# A nanobody at the surface of an FMN reductase-like protein

The target is an NADPH-dependent FMN reductase-like domain-containing protein from Erysipelotrichales, and the sequence used here may be a single domain of it. The site consists of two helical stretches and the loop leading into the second.

Target sequence: MKILIIIGSPKKHSFNYLFSQYAYQYLKKYCEVSYLDYHDLPYISSDNQYDFIETVERIKKEIEQADGLWIFASEYNLSYCAQLKNLLDWLSVPIQDHDFDQGTFIKGKKVTITSVAGTTGGRFVLTKLYELLNFIGMDLMKDDSTGVALLKEDFKEDIPHFTVEDFNHLYRQCDSFICYIKGSL

Starting nanobody: ELQLVESGGGLVQAGGSLTVSCAASGFTISDYDMGWSRQAPGKERELVAGIDSNGITAYADTVKGRFTISRDNAKNTLYLQMNSLKPEDTAMYYCARADEEFAFLLDGFDYWGQGTQVTVSG

Modelled complex:
């Protein structure tokens, strides 16, 4: 079993990256875990979406090898960041050129989502990701999605003050997602 | 050899402040995830605050903003500063260490002290 963590934040050492490291340490005892590097992904357009691009092919291979994806997303203007949207747009291009009926590379891929955000607790970015990920045909585990609400002081000091409940929820999400990937029916 | 010894408990009036301490021996506290739990009479033990080996902290919702966990690496001592104390904070307070990276889980802690009593009146 392999889980691929995707950080939806342009900041190098974001609170979402930091929080994901606790999930990483927990998960690595049960399965293979790694991070997706997509910083070199070009912006998608109708001019290039069917071009051979080595970065795109590498990312597709890493996602294909993963049994599940875990997105940790920052909340930018009540939504996800541009970089994460661009990644998801590349992954939702039809497998056959201009044939939307053949499905996409990402269809049916299992995914769960988490957000570390300000006082909203990421509820807006999580809602928008829920809508987008379902629309592009991903298999979203919506139950146990963790949202963390941080204070303005945490961002000002660049030091997060999590709660015990935040971590209890994260580790429950780890257990649930492992079960979800196994298809425990 | 490994020991966790809590101290600094006592009786305090509601709205008051108290600091409890945990002297560690047999290991270096900065290398481990450490925490404070509490158990009130007739209640389950609960994790109150934790600090991981990187210095990241977490607090139970019931104490966030009132309690502060910290450590003094030179003294090998863990602290819990408790402000704005309430009668509901009355409990035996236990210092804890985890062997693994499972910071901030009550069941992730492997070693416990004998505890120090905190009683909040009023």

All structures and binding outcomes here are computed, and none has been measured. Numbering runs sequentially along each chain rather than by an antibody scheme.

At the start, the binder's CDR2 loop lies against target Tyr22 and the stretch from Pro160 to Phe167, with framework residues alongside. Its CDR3 loop reaches across the helices, from target Lys29 to Tyr171. Every mutation is in the binder, and each mutant is built on the running best.

## CDR3 and the target helices

One would expect the mutant with alanine 103 to leucine, leucine 106 to glycine, aspartate 107 to glutamate and phenylalanine 109 to tyrosine to bind more weakly than the starting design. Position 103 loses its backbone hydrogen bond to target Tyr171. The other positions have no stable contact before or after, and no single mutation can be blamed.

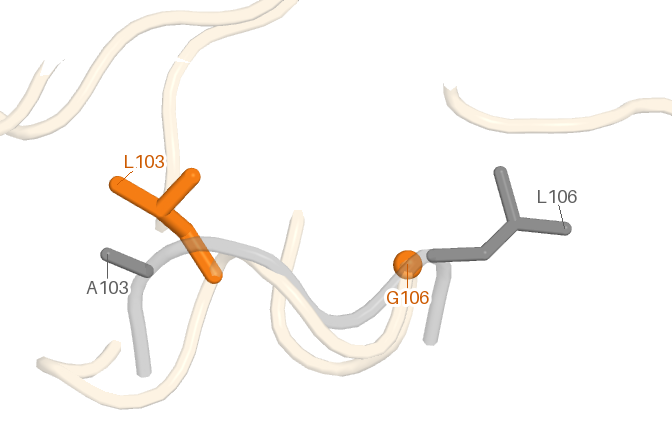
Alanine 103 to leucine and leucine 106 to glycine, with old side chains gray and new ones orange; target residues, blue in close-ups, are too distant to appear here. Throughout, dashed lines are the polar contacts of just the one model drawn; some don't hold up in repeat predictions, and the text doesn't count them.

For glutamate 100 to glutamine with leucine 105 to phenylalanine, predicted binding stays about level, so the starting design is kept. Neutral Gln100 gives up the salt bridge to target Lys29, while Phe105 touches target Tyr171 but no longer Asn168. Either these losses matter little or the mutations offset each other.

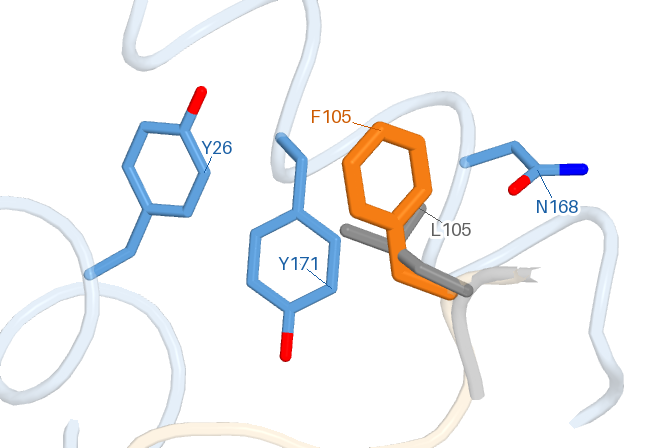
Leucine 105 to phenylalanine, with target Tyr26, Asn168 and Tyr171.

Judged against the running best, aspartate 33 to serine, phenylalanine 102 to glutamate, alanine 103 to leucine and phenylalanine 104 to tyrosine confer diminished predicted binding. CDR3 rearranges: Glu102 leaves target Tyr26 and Lys29 to pair with Lys28, and Tyr104 moves from target Tyr22 and Phe167 to Gln25 and Lys29. The new contacts may not repay the lost aromatic packing.

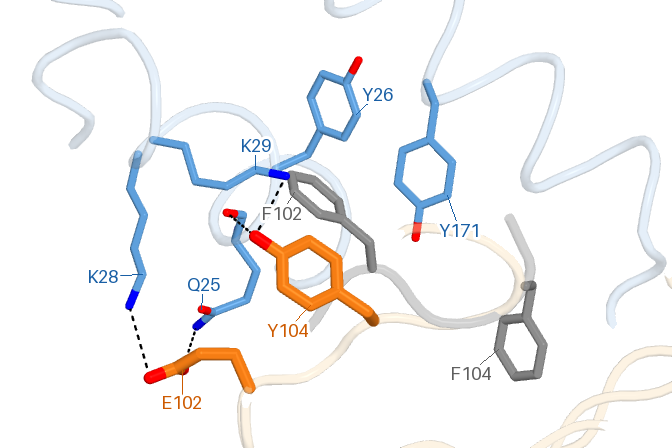
Phenylalanine 104 to tyrosine and phenylalanine 102 to glutamate, with the old binder overlaid on the new pose beside target Gln25, Tyr26, Lys28 and Lys29.

With phenylalanine 102 to glycine, alanine 103 to tyrosine, phenylalanine 104 to tyrosine and leucine 105 to glycine, one would expect far weaker binding. The binder can no longer be placed reliably. The glycines remove side chains that rested on target Tyr26 and Tyr171, and may also loosen the loop.

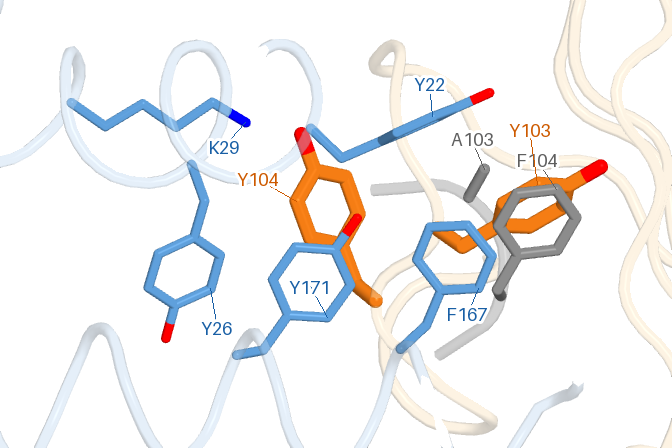
Phenylalanine 104 to tyrosine and alanine 103 to tyrosine, overlaid on the earlier pose with target Tyr22, Tyr26, Phe167 and Tyr171.

## CDR2 and CDR3 around target Tyr22

For isoleucine 56 to leucine, predicted binding moves upward, and this mutant becomes the running best. Leu56 keeps target Tyr22, Pro160 and Phe162 but leaves Leu18, and binder Ala103 loses its hydrogen bond to target Tyr171. These losses do not explain the gain. Leucine branches farther from the backbone and may simply fit this nonpolar patch better.

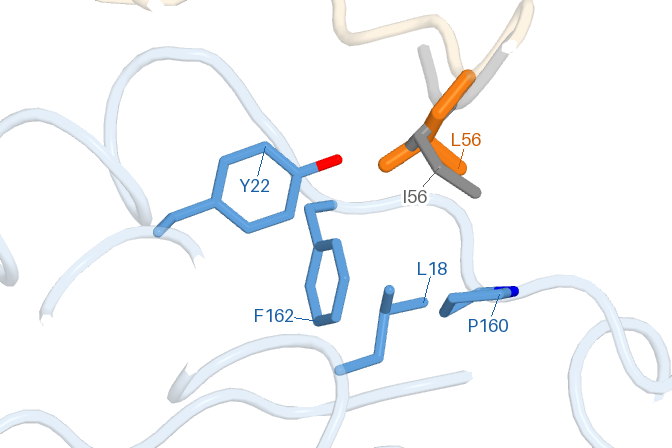
Isoleucine 56 to leucine, with target Leu18, Tyr22, Pro160 and Phe162.

Against the new running best, leucine 56 to phenylalanine greatly diminishes predicted binding. The packing against target Tyr22, Pro160 and Phe162 gives way to an uncertain placement of the binder. A rigid ring is probably too bulky here, although it is hydrophobic.

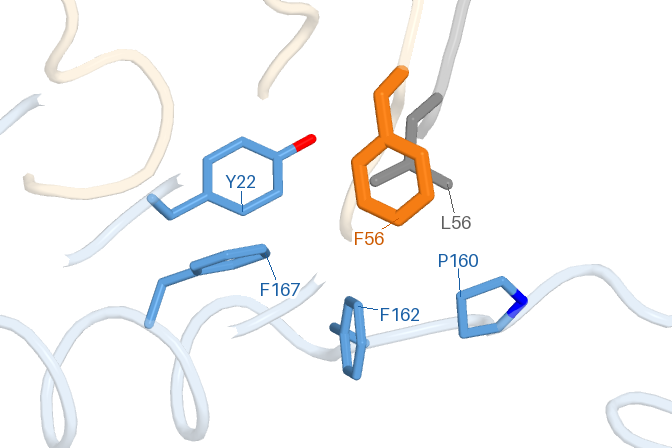
Leucine 56 to phenylalanine, with target Tyr22, Pro160, Phe162 and Phe167.

One would expect leucine 56 to isoleucine, phenylalanine 104 to tyrosine, leucine 105 to glycine and leucine 106 to glycine to weaken binding severely. No dependable complex emerges. Isoleucine was compatible with the starting pose, so suspicion falls on CDR3, where Leu105 had covered target Tyr171.

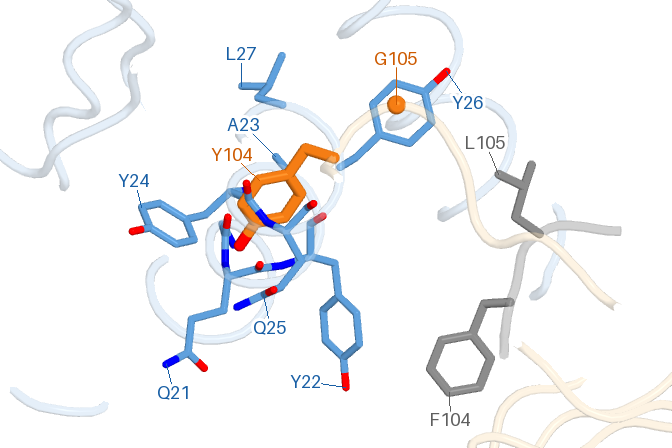
Phenylalanine 104 to tyrosine and leucine 105 to glycine, overlaid on the earlier pose with target Ser20 through Leu27.

For aspartate 52 to phenylalanine, phenylalanine 102 to tryptophan, phenylalanine 104 to valine and leucine 105 to lysine, predicted binding falls steeply. The binder's position becomes unclear. This mutant removes the carboxylate that hydrogen-bonds to target Tyr22 while also reshaping the nonpolar face of CDR3, so the causes cannot be separated.

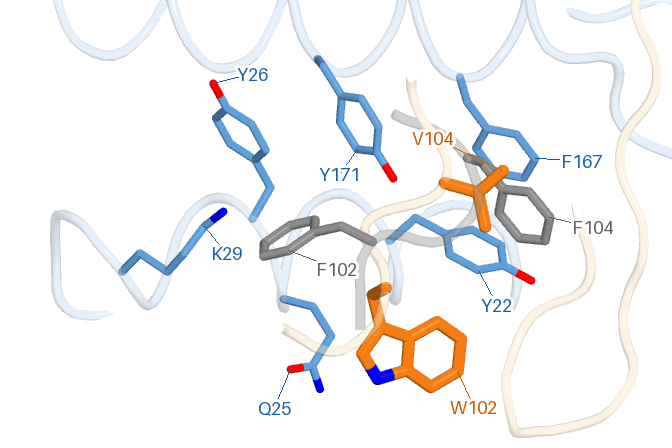
Phenylalanine 102 to tryptophan and phenylalanine 104 to valine, with target Tyr22, Tyr26, Lys29 and Phe167.

Together, aspartate 33 to serine, phenylalanine 102 to tyrosine, alanine 103 to valine and phenylalanine 109 to tyrosine confer improved predicted binding, and all are carried forward. Val103 touches target Tyr22 and restores the backbone hydrogen bond to Tyr171, while Tyr102 keeps target Lys29 but leaves Tyr26. Valine's added nonpolar surface may help, though its effect is not isolated.

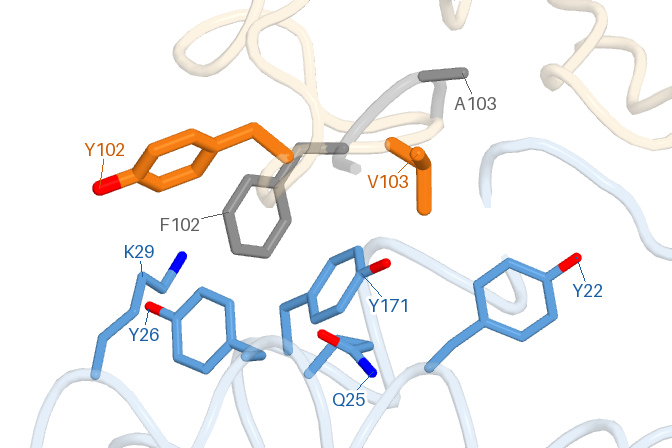
Phenylalanine 102 to tyrosine and alanine 103 to valine, with target Tyr22, Tyr26, Lys29 and Tyr171.

One would expect the aspartate 52 to methionine mutant to bind far more weakly than the running best. Methionine trades the hydrogen bond to target Tyr22 for packing against Tyr22 and Gln25. The binder shifts, pulling Leu56 off target Pro160 and Phe162 and breaking the backbone pairing of Tyr59 with target Val164. Aspartate's directional bond probably holds CDR2 in register.

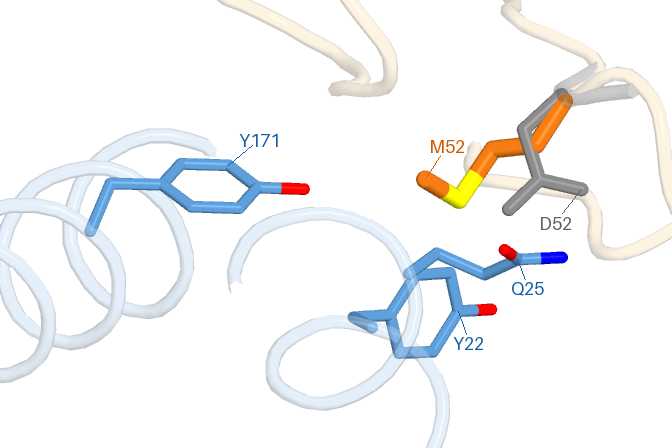
Aspartate 52 to methionine, with the old binder overlaid on the new pose beside target Tyr22, Gln25 and Tyr171.

## The contact face and the residues around it

For alanine 98 to serine with glycine 108 to alanine, predicted binding rises, and both mutations join the running best. Neither position has a lasting target contact before or after, but the salt bridge from binder Glu100 to target Lys29, which had lapsed, returns. The pair may steady CDR3 from its ends.

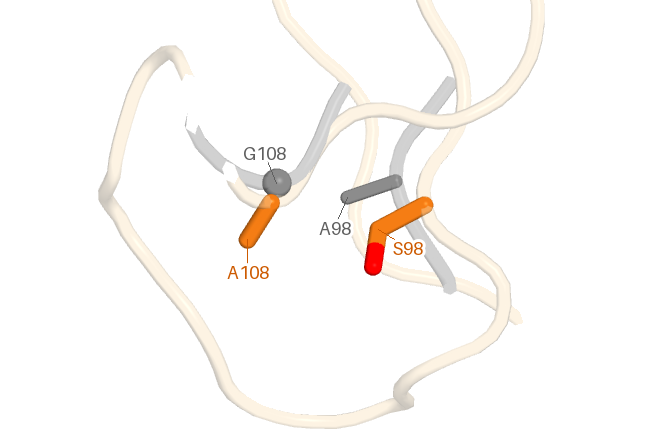
Alanine 98 to serine and glycine 108 to alanine, with no target residue near enough to draw.

Judged against this running best, leucine 56 to asparagine, tyrosine 59 to valine, tyrosine 102 to methionine and phenylalanine 104 to isoleucine confer much poorer predicted binding. Asn56 hydrogen-bonds to target Tyr22 in place of leucine's nonpolar packing, and Ile104 keeps target Phe167 but loses Tyr22. Val59 and Met102 preserve their predecessors' contacts, which tentatively implicates positions 56 and 104.

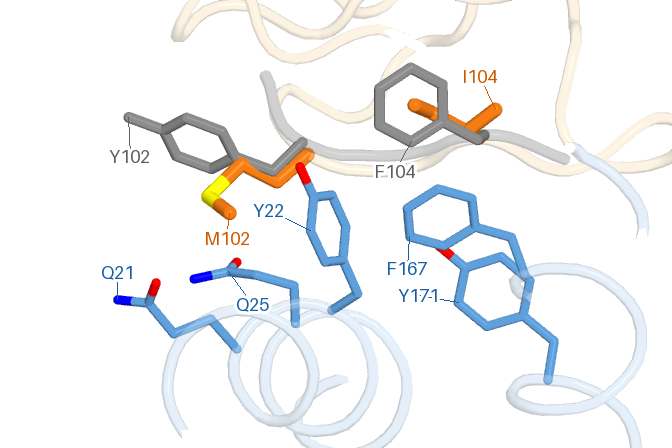
Phenylalanine 104 to isoleucine and tyrosine 102 to methionine, with target Tyr22, Gln25, Phe167 and Tyr171.

With serine 33 to leucine, one would expect much weaker binding. Neither side chain at this CDR1 position steadily touches the target, yet binder Leu56 trades target Pro160 for Phe167, and binder Ala60 leaves target Val164. The larger residue may crowd the neighboring loops.

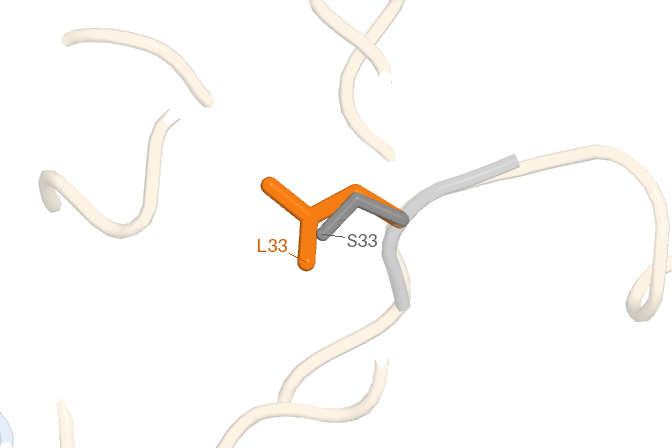
Serine 33 to leucine, with no target residue near enough to draw.

## The target's aromatic patches

For phenylalanine 104 to valine, predicted binding drops sharply. Phe104 lay against target Tyr22 and Phe167, with a backbone hydrogen bond to Tyr171, whereas the mutant finds no well-defined position. Valine is probably too short to span those rings.

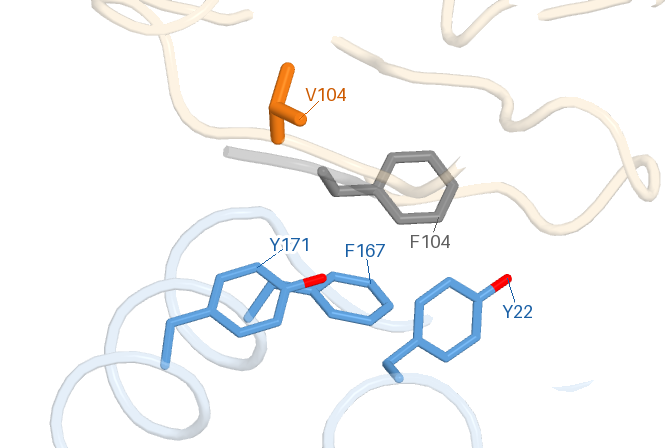
Phenylalanine 104 to valine, with target Tyr22, Phe167 and Tyr171.

Relative to the running best, leucine 56 to valine with valine 103 to arginine greatly reduces predicted binding. The shorter Val56 touches target Leu18 and Phe162 but loses Tyr22 and Pro160. Val103 by now only grazed the target, while Arg103 meets target Tyr26 and brings a positive charge near Lys29. Lost packing and repulsion could both contribute.

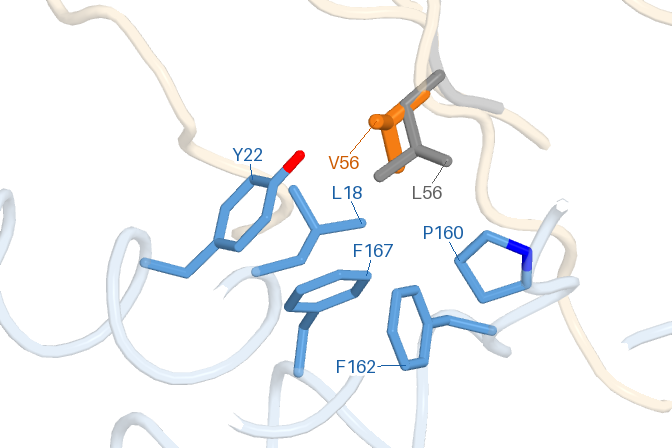
Leucine 56 to valine, with target Leu18, Tyr22, Pro160 and Phe162.

One would expect tyrosine 59 to arginine, valine 103 to alanine, phenylalanine 104 to valine and leucine 105 to aspartate to give far weaker binding. The modelled complex is too uncertain to read. Val104 was damaging alone and could suffice, although a charged Asp105 also seems ill suited to target Tyr26 and Tyr171.

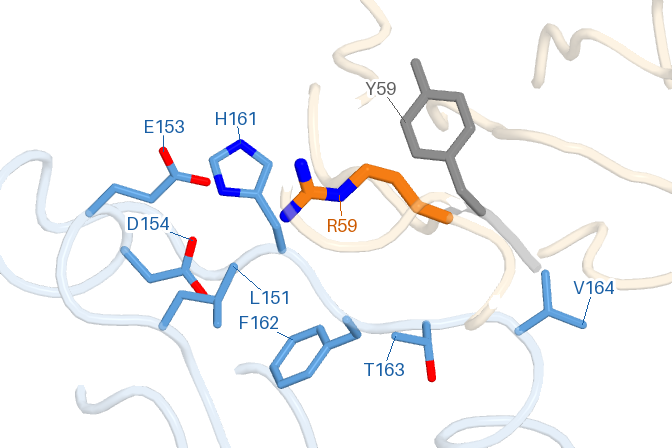
Tyrosine 59 to arginine, with target His161, Phe162, Thr163 and Val164.

For leucine 105 to isoleucine, predicted binding moves far downward. Ile105 keeps target Tyr171 but loses Tyr26. Because the two side chains are isomers, the likely cause is shape, with branching next to the backbone changing how the residue meets the rings.

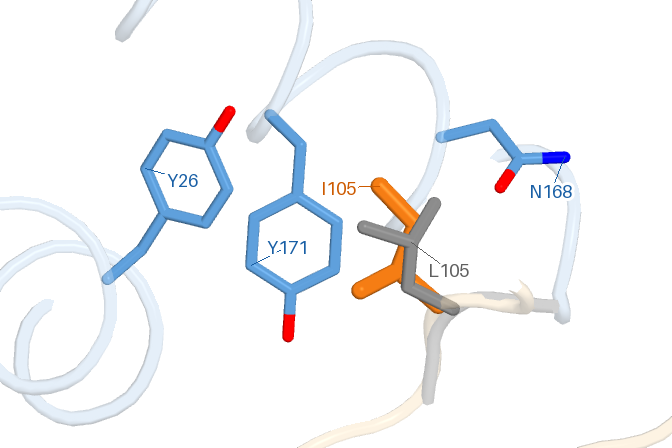
Leucine 105 to isoleucine, with target Tyr26, Asn168 and Tyr171.

## The whole interface

The best design overall is predicted to bind far better than the start. It carries aspartate 33 to serine, isoleucine 56 to leucine, alanine 98 to serine, phenylalanine 102 to tyrosine, alanine 103 to valine, glycine 108 to alanine and phenylalanine 109 to tyrosine. Its interface is modelled with confidence.

Final sequence: ELQLVESGGGLVQAGGSLTVSCAASGFTISDYSMGWSRQAPGKERELVAGIDSNGLTAYADTVKGRFTISRDNAKNTLYLQMNSLKPEDTAMYYCARSDEEYVFLLDAYDYWGQGTQVTVSG

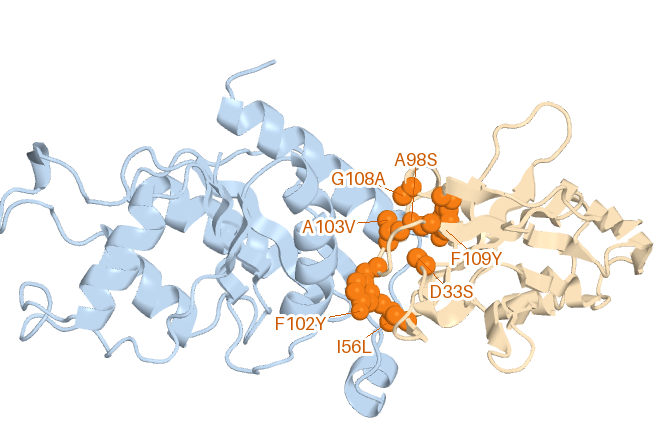
The final complex, with the target pale blue, the binder pale orange and side chains that differ from the start as orange spheres.

The predictions favor a binder closely fitted to the target's aromatic residues. In CDR2, they favor aspartate at 52 to hydrogen-bond with target Tyr22, and leucine at 56 against target Tyr22, Pro160 and Phe162. Beside these, binder Tyr59 pairs its backbone with target Val164, which framework Leu47 and Ala60 also touch.

In CDR3, they favor phenylalanine at 104 across target Tyr22 and Phe167, and leucine at 105 across target Tyr26 and Tyr171, though phenylalanine at 105 is tolerated in one combination. Binder Tyr102, Val103 and the supporting Ser33, Ser98, Ala108 and Tyr109 are favored only as members of groups. The salt bridge from binder Glu100 to target Lys29 may help but appears dispensable.

The predictions disfavor methionine at 52, phenylalanine or branching next to the backbone at 56, valine at 104, isoleucine at 105 and a bulky leucine at 33. Combinations that put glycine into CDR3 also fare poorly. At this site, predicted binding seems to depend on the shape of a hydrophobic side chain, down to where it branches.